# Antibody Fv substitutions against a DUF2845 domain-containing protein

Target sequence: MQITVVALMCHTLASIPQPVCREEIVVKDEMPMQACMLSQPAIADWKRRSIFSGDQWKVSRIKCVPGDYVVKGAI

Starting Fv: VH: QVQLQQSGAELVRAGSSVKMSCKASGYTFTDSAINWVKQRPGQGLEWIGYIIARNGDTSYNEKFKGKTTLTVDRSSSTAYMQLRSLTSEDAAVYFCARSFVNAFFKRPSILDSWGQGTTLTVSS VL: DIQMTQTTSSLSASLGDRVTISCRASQDISDYLNWYQQKPDGTVKLLIYYTDQLYSGVPSRFSGSGSGTDYSLTISNLEHEDIATYFCQQGETLPLTFGGGTKLEIK

Folding the sequences together gives this model.
């Protein structure tokens, strides 16, 4: 089935007490839900290659969504 | 339920070849690679290699190149491992194990479902 | 090849205990570390993947930790079903490599 892998990327700044988060689409691909549930290493690789590569960015949550997903603004 | 069912125990003469099987069920076979792992008595686990079920691409541990051939039959959801020129060093339990692959999982590294193992005994 | 070392080959503990099994890699493996359980009957199951991610259906008394070259598996509140050999495995580079195993016995 087609799955959209979504990461909630949160920025932690020492000067801001609350993290600032946004949703990012990591990939859309054919995979079983079980494969998506094992996606932490692949998301770490994606993060290293992305604008979120700095240590100030954390992956707070991962969503595995069947079909298409429309990202929301800052959460 | 995901299941990897391996073929039965083998007793084979040194110098000959053996081919063992691993039949997958309960999931889409072509979403995975099938890994093979060797366990000698009282010793740890050695990764032999994998075969990507969708296209038949293989990756072998250098120690097992020339010794092993991995194949798949997609129509029966079955992976095979052939060992040639058997010696006493090849006597072991051999496991097959699934890992998922796609463009996102560039190489299979998590063995999330294992077969029951096939015991190989080598006679002189 | 990345060598994986489990220095403790066997460990004996009592029901209800907390035990920690150590695993060391010969180089940084960037958290690509998995833990497997092999029961006495030979059955192998994945417990933990990517250092600390609990595999589906695995009891929460199992946990993993570590970074860089040093990793560990912790089993709290030991039960009889935890009698097994535990293997670590790195997934950073091919060939995939395993630790030598730690056999857990319950007295």
């Amino acid at each position: 089935m087609q799955i959209t892998v979504v990461a909630l990327m949160c920025h932690t700044l020492a000067s801001i007490p609350q993290p600032v988060c946004r949703e990012e689409i990591v990939v859309k691909d054919e995979m079983p839900m079980q494969a998506c549930m094992l996606s932490q290493p692949a998301i770490a690789d994606w993060k290293r290659r992305s604008i979120f590569s700095g240590d100030q960015w954390k992956v707070s949550r991962i969503k595995c969504v069947p079909g298409d997903y429309v990202v929301k603004g800052a959460i | 339920q995901v299941q990897l069912q391996q073929s039965g125990a083998e007793l084979v003469r040194a110098g000959s070849s053996v081919k063992m099987s691993c039949k997958a069920s309960g999931y889409t076979f072509t979403d995975s690679a099938i890994n093979w792992v060797k366990q000698r008595p009282g010793q740890g686990l050695e990764w032999i290699g994998y075969i990507i079920a969708r296209n038949g691409d293989t990756s072998y541990n250098e120690k097992f190149k020339g010794k092993t051939t991995l194949t798949v039959d997609r129509s029966s959801s079955t992976a095979y491992m052939q060992l040639r020129s058997l010696t006493s060093e090849d006597a072991a339990v051999y496991f097959c194990a699934r890992s998922f692959v796609n463009a996102f999982f560039k190489r299979p590294s998590i063995l999330d479902s294992w077969g029951q193992g096939t015991t190989l005994t080598v006679s002189s | 090849d990345i060598q994986m070392t489990q220095t403790t080959s066997s460990l004996s503990a009592s029901l209800g205990d907390r035990v920690t099994i150590s695993c060391r890699a010969s180089q940084d493996i960037s958290d690509y570390l998995n833990w497997y359980q092999q029961k006495p009957d030979g059955t192998v199951k994945l417990l933990i993947y990517y250092t600390d991610q609990l595999y589906s259906g695995v009891p929460s008394r199992f946990s993993g930790s570590g970074s860089g070259t040093d990793y560990s598996l912790t089993i709290s509140n030991l039960e009889h079903e935890d009698i097994a050999t535990y293997f670590c495995q790195q997934g950073e580079t091919l060939p995939l490599t395993f630790g030598g195993g730690t056999k857990l016995e319950i007295k």

The target was a DUF2845 domain-containing protein from Alphaproteobacteria, possibly a single domain of it. The site centred on a helical stretch from Q34 to D45, flanked by loop residue P32 and strand residues including V26 and V27. Numbering is sequential along each chain, with no antibody scheme applied. All structures and binding effects were computed, not measured.

In the starting design, heavy CDR-H3 laid F100, F104 and F105 against the helical stretch and its surroundings. Light Y32, Y49, Y50 and Y55 met the same stretch between M37 and D45. This design served as the initial lead, and each variant was built on and compared with the current lead.

## Light Y32->F and light Y50->L

This variant was a poorer predicted binder and was dropped. Light Y32, in CDR-L1, had rested on target P41 and hydrogen-bonded to D45, while light Y50, in CDR-L2, had covered Q40, P41 and A44. The substitutions removed a hydroxyl from the first and the whole ring from the second. No reliable pose emerged to show which loss mattered.

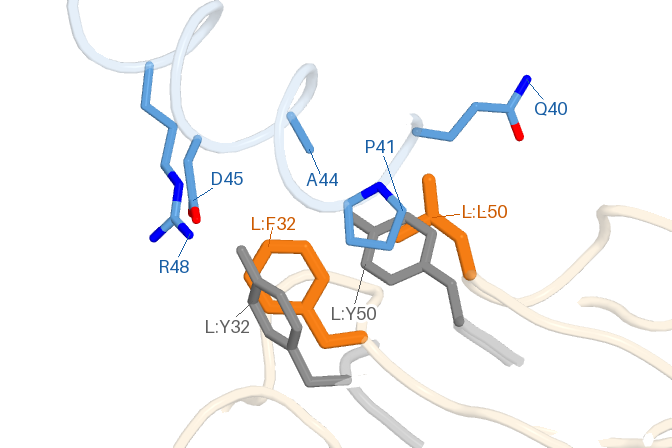
Light Y32->F and Y50->L near target Q40, P41, A44 and D45, with old side chains gray, new ones orange and target residues blue. These views use one predicted model apiece and draw its polar contacts as dashes; only those that persist from model to model count as bonds in the text.

## Heavy F105->Q

Computed binding went up, and the variant became the current lead. Heavy F105 had lain against target A35, S39 and A42. Glutamine kept the packing on A35 and S39 and added hydrogen bonds to the backbone of A35 and L38, while heavy I110 gained contact with P41. The amide probably satisfied backbone groups that a phenyl ring could only cover.

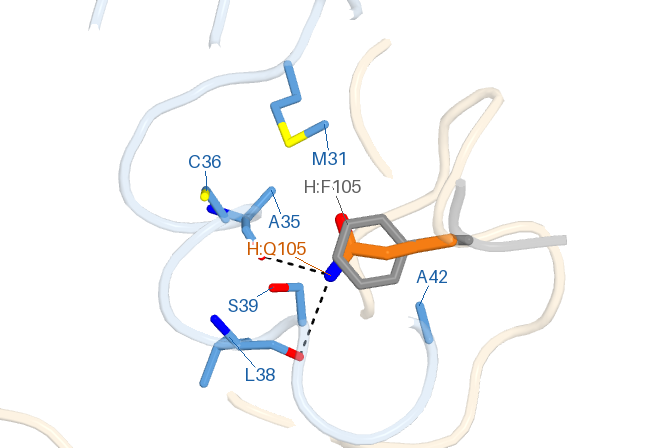
Heavy F105->Q beside target A35, L38, S39 and A42.

## Heavy Q105->R and light Y32->R

The pair gave a predicted loss and was not kept. Heavy R105 traded the glutamine's backbone hydrogen bonds for a salt bridge with target D29, and heavy I110 left P41. In the current lead, light Y32 hydrogen-bonded to D45, R48 and the P41 backbone. Arginine kept the P41 contacts and paired with D45, but brought a positive charge close to target R48. That repulsion or the lost bonds at heavy 105 may have outweighed the salt bridges.

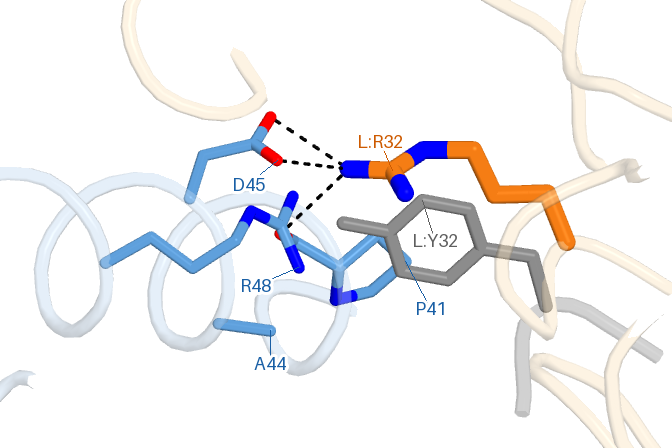
Light Y32->R among target P41, A44, D45 and R48.

## Heavy F100->V and light Q53->A

This variant scored far below the current lead and was discarded. Heavy F100 had spanned target P32, Q34, A35 and L38, and light Q53, in CDR-L2, had packed against and hydrogen-bonded to Q40. Both replacements were shorter, and alanine has no side-chain group for hydrogen bonding. The complex could not be modelled with confidence, and the two effects could not be separated.

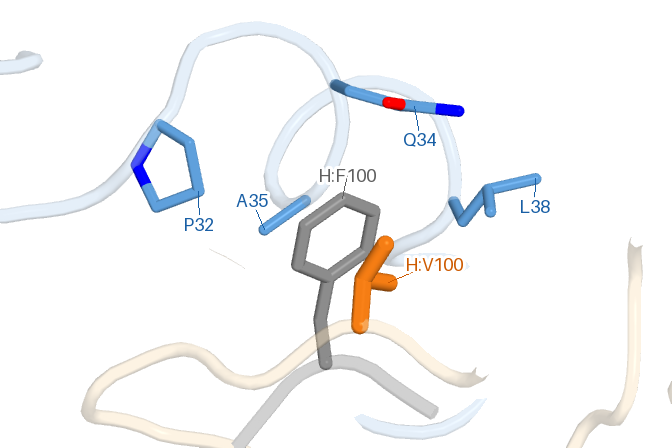
Heavy F100->V at target P32, Q34, A35 and L38.

## Heavy N102->H and heavy Q105->L

Computed binding went down, so the current lead stayed. In CDR-H3, heavy N102 had only grazed the target, whereas histidine packed on D29 and M31 and bonded to the E30 backbone. Heavy L105 still touched A35 and S39 but had no amide for the backbone hydrogen bonds. Heavy I110 also lost P41, and light Y32 lost its bonds to P41 and R48. The histidine's new contacts apparently did not compensate.

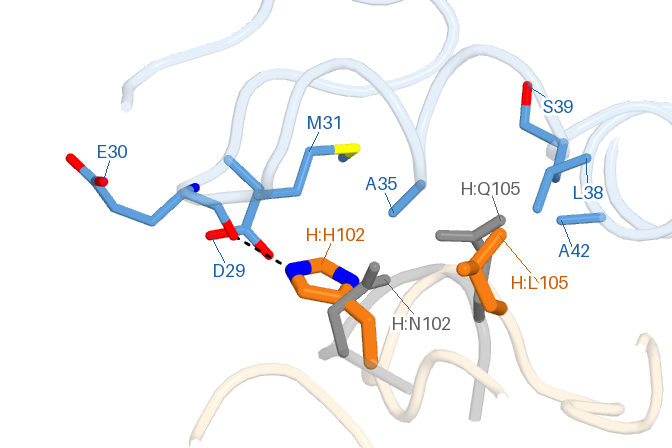
Heavy N102->H and Q105->L near target D29, E30, M31, A35, L38 and S39.

## Heavy A103->P and heavy Q105->L

The result was a large predicted loss, and neither substitution was retained. Heavy 103 only brushed target D29, as either alanine or proline. L105 again lacked the backbone hydrogen bonds and now touched just A35. Contacts also disappeared between heavy F104 and I43, heavy I110 and P41, and light Y32 and R48. Proline restricts the backbone and may have reshaped CDR-H3, adding to any cost of the leucine.

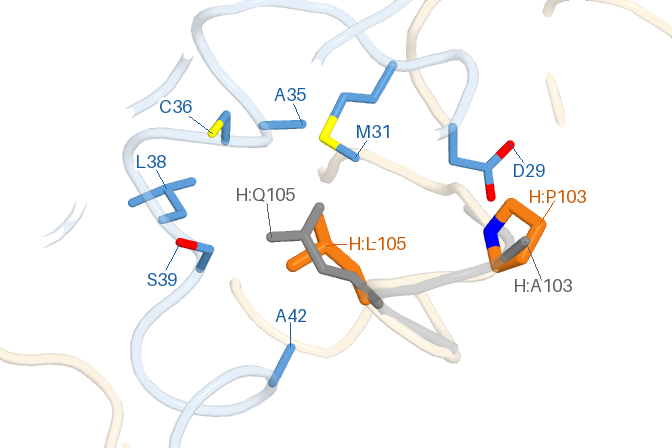
Heavy A103->P and Q105->L near target D29, A35, L38 and S39.

## Heavy D31->F and heavy F104->V

Predicted binding was essentially unchanged, and the current lead was kept. Heavy F104 had reached target V26, V27, M31, S39, A42 and I43, of which valine retained only V27 and A42. In CDR-H1, however, phenylalanine extended the contact of heavy 31 from P32 to E30 and M31. Heavy A103 also came to pack on V27 and D29, with its backbone bonding to D29. These gains plausibly offset the smaller side chain at 104.

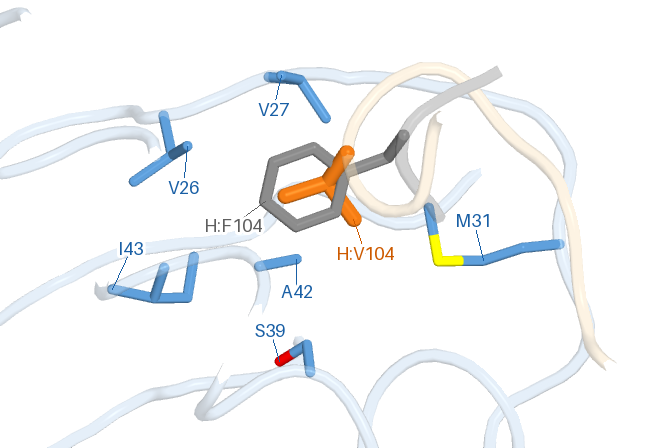
Heavy F104->V facing target V26, V27, M31, S39, A42 and I43.

## Heavy F100->L

This single substitution made a much poorer predicted binder and was rejected. No dependable pose replaced the one in which heavy F100 covered target P32, Q34, A35 and L38. Leucine is also hydrophobic, so that property alone seemed insufficient. The surface probably needed the breadth and flat face of an aromatic ring.

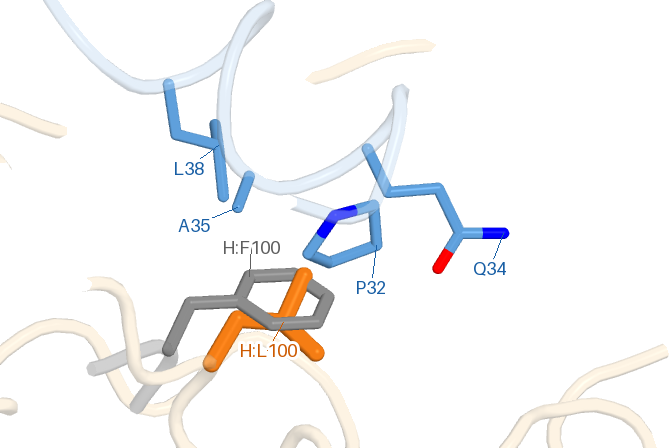
Heavy F100->L at target P32, Q34, A35 and L38.

## Heavy F100->Y and light Y49->H

Together these gave a predicted gain, and both entered the current lead. Heavy Y100 preserved the ring packing on target P32, Q34, A35 and L38. At framework position light 49, histidine stayed on L38 but gave up the tyrosine's contact with Q40 and its hydrogen bond to the M37 backbone. Light Y32 also lost its bond to the P41 backbone. These contacts did not explain the gain, and neither substitution was tested alone.

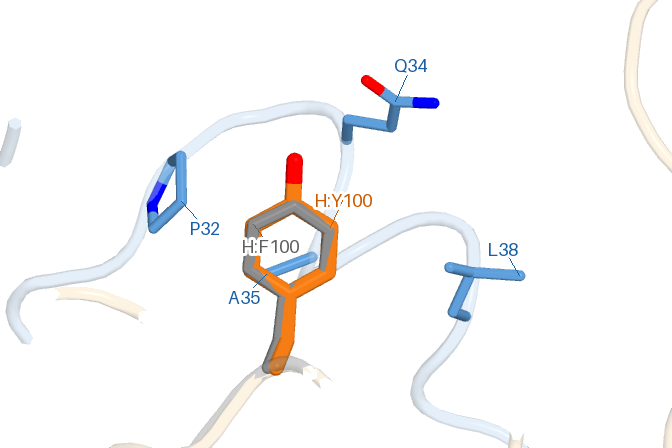
Heavy F100->Y against target P32, Q34, A35 and L38.

## Heavy Y100->L and heavy R107->W

Computed binding fell sharply, and the variant was dropped. The substitutions removed the ring over target P32, Q34, A35 and L38, along with the charge that let heavy R107, in CDR-H3, form a salt bridge with D45. The resulting pose was too uncertain to interpret. Leucine at 100 had already been costly alone, so the effect of the tryptophan remained unknown.

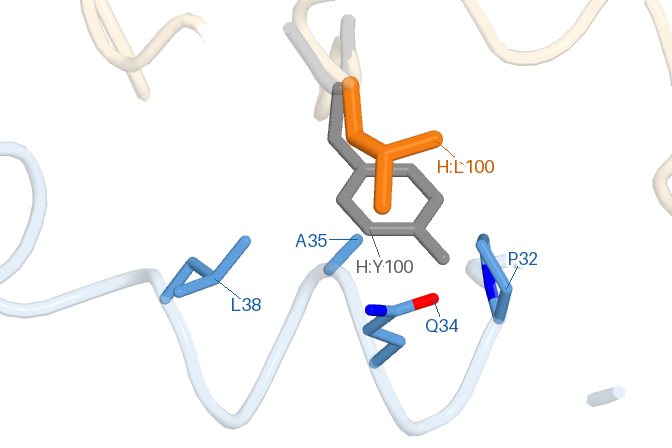
Heavy Y100->L at target P32, Q34, A35 and L38.

## Light Y32->F and light Y50->W

This variant was a better predicted binder and became the current lead. Light F32 stayed on target P41 but lost the tyrosine's contact with A44 and its hydrogen bonds to D45 and R48. Light W50 covered Q40, P41 and A44 as tyrosine had, while light Q53 lost its bond to Q40. The broader indole may have packed well enough to outweigh the missing polar contacts. F32 had earlier accompanied L50 in a predicted loss, which pointed to position 50 as the difference, although the leads also differed.

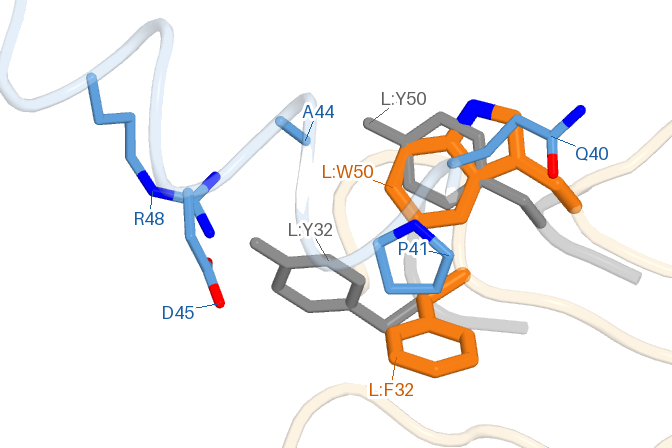
Light Y32->F and Y50->W near target Q40, P41, A44, D45 and R48.

## Heavy D112->I and light F32->V

The variant scored below the current lead and was set aside. Heavy I112, in CDR-H3, touched target L38 just as aspartate had. Light V32 remained on P41, and heavy S109 gained contact there. The contacts offered no clear explanation, though valine may have covered the proline less fully, or the aspartate may have helped shape the loop.

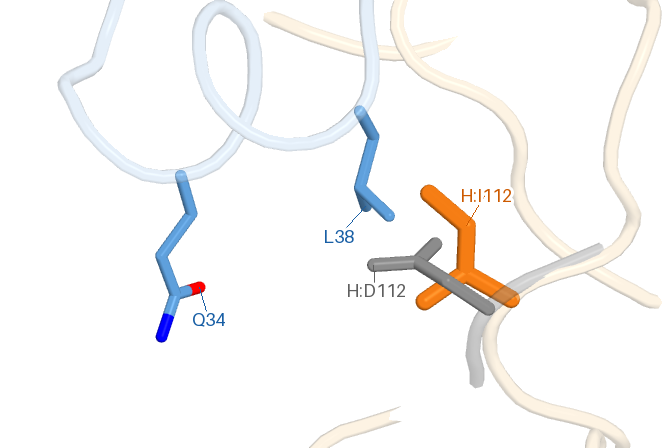
Heavy D112->I near target Q34 and L38.

## Heavy Q105->E and light W50->S

A large predicted loss followed, leaving the current lead in place. Heavy E105 shifted from target A35, L38 and S39 to A42, where it packed and bonded to the backbone. Unlike glutamine, a charged glutamate cannot donate hydrogen bonds to backbone carbonyls, which may explain the move. Light S50 kept Q40 but lost P41 and A44, although light F32 picked up A44. Either substitution could have driven the loss.

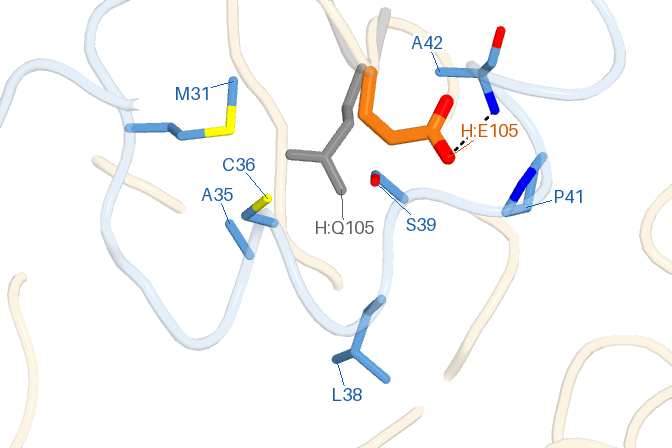
Heavy Q105->E near target A35, L38, S39 and A42.

## Heavy F104->M and light Y55->G

This was a far poorer predicted binder and was not carried forward. Heavy M104 retained target V5, V27, S39 and A42 but lost the phenylalanine's contacts with V26, M31 and I43. In CDR-L2, light Y55 had packed on L38 and hydrogen-bonded to Q34, whereas glycine made no lasting contact. Heavy Q105 also stopped packing on A35 and S39. Thinning the interface in both chains at once probably left nothing to compensate.

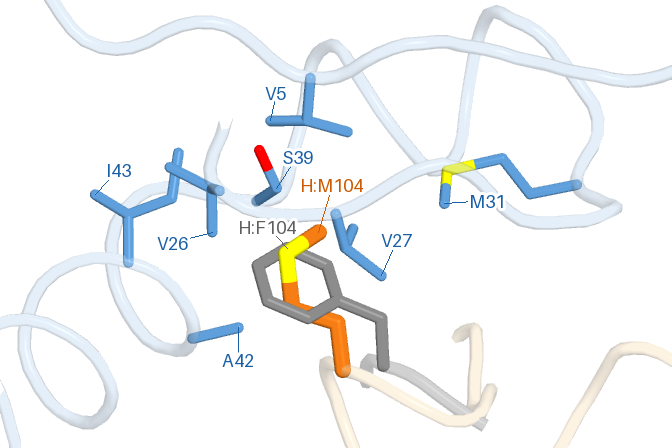
Heavy F104->M facing target V5, V26, V27, M31, S39, A42 and I43.

## Heavy D31->A and heavy F104->P

Computed binding dropped steeply, and the pair was discarded. Heavy D31 had touched target P32, and F104 had bridged the strand residues and the helix. No trustworthy pose was obtained. Valine at 104 had been tolerated alongside a larger residue at 31, but here both side chains shrank, and proline may also have distorted CDR-H3.

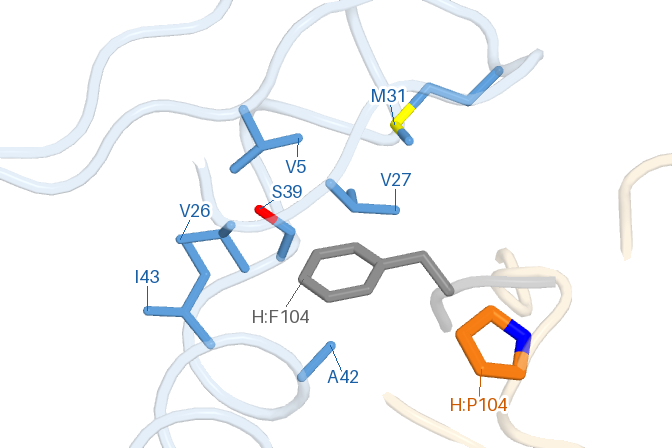
Heavy F104->P, laid onto the earlier design's pose, near target V5, V26, V27, M31, S39, A42 and I43.

## Heavy Y100->K and heavy Q105->S

This variant scored far below the current lead, which was retained. In that lead, heavy Y100 both packed on its patch and hydrogen-bonded to target Q34. Lysine replaced the ring with a flexible, charged chain, and serine was probably too short to reproduce the bonds from Q105 to the A35 and L38 backbone. With no reliable pose, these explanations remained tentative.

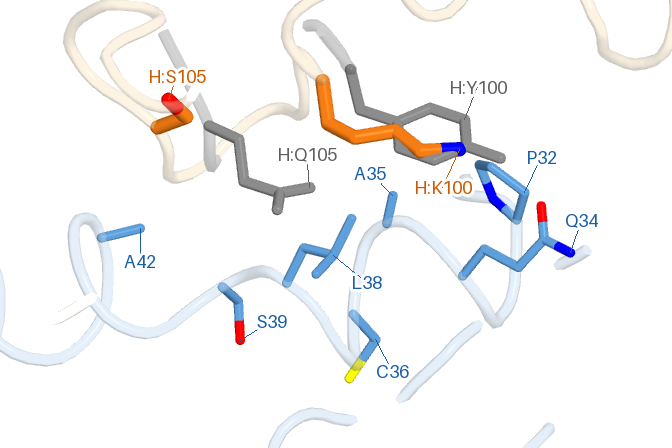
Heavy Y100->K and Q105->S near target P32, Q34, A35, L38 and S39.

## Resulting design

The best design carried heavy F100->Y and F105->Q with light Y32->F, Y49->H and Y50->W. It was a far better predicted binder than the starting Fv, with a confidently modelled interface.

Final Fv: VH: QVQLQQSGAELVRAGSSVKMSCKASGYTFTDSAINWVKQRPGQGLEWIGYIIARNGDTSYNEKFKGKTTLTVDRSSSTAYMQLRSLTSEDAAVYFCARSYVNAFQKRPSILDSWGQGTTLTVSS VL: DIQMTQTTSSLSASLGDRVTISCRASQDISDFLNWYQQKPDGTVKLLIHWTDQLYSGVPSRFSGSGSGTDYSLTISNLEHEDIATYFCQQGETLPLTFGGGTKLEIK

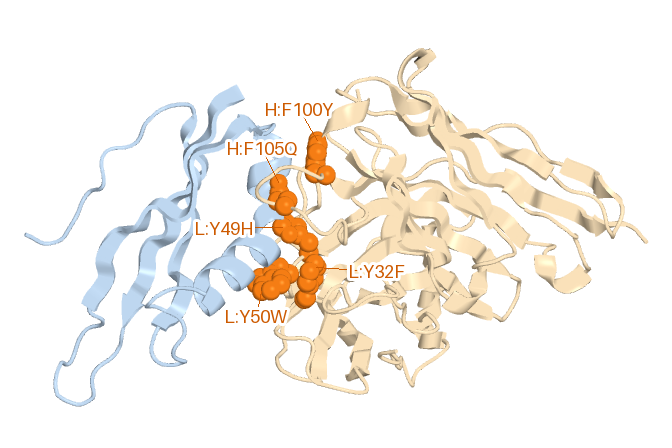
The final complex, with the target pale blue, the binder pale orange and side chains that differ from the start shown as orange spheres.

## What the predictions favored

The predictions favored an aromatic ring at heavy 100, over target P32, Q34, A35 and L38, and glutamine at heavy 105, bonding to the A35 and L38 backbone. Heavy F104 gave broad hydrophobic coverage between the strands and the helix, although valine was tolerated when contacts grew elsewhere.

On the light chain, the preferred combination was tryptophan at 50, over Q40, P41 and A44, with phenylalanine at 32 on P41. Light H49 and Y55 and heavy I110 and D112 surrounded L38, while heavy R107 paired with D45. Their individual contributions were not isolated.

The clearest thing to avoid was a non-aromatic residue at heavy 100. Predicted losses also accompanied every replacement of heavy Q105, proline at heavy 103 or 104, arginine or valine at light 32, and removal of the rings at light 50 or 55, though all of these came from paired substitutions. Overall, the models favored broad rings on the target's nonpolar patches and a neutral amide at its exposed helix backbone.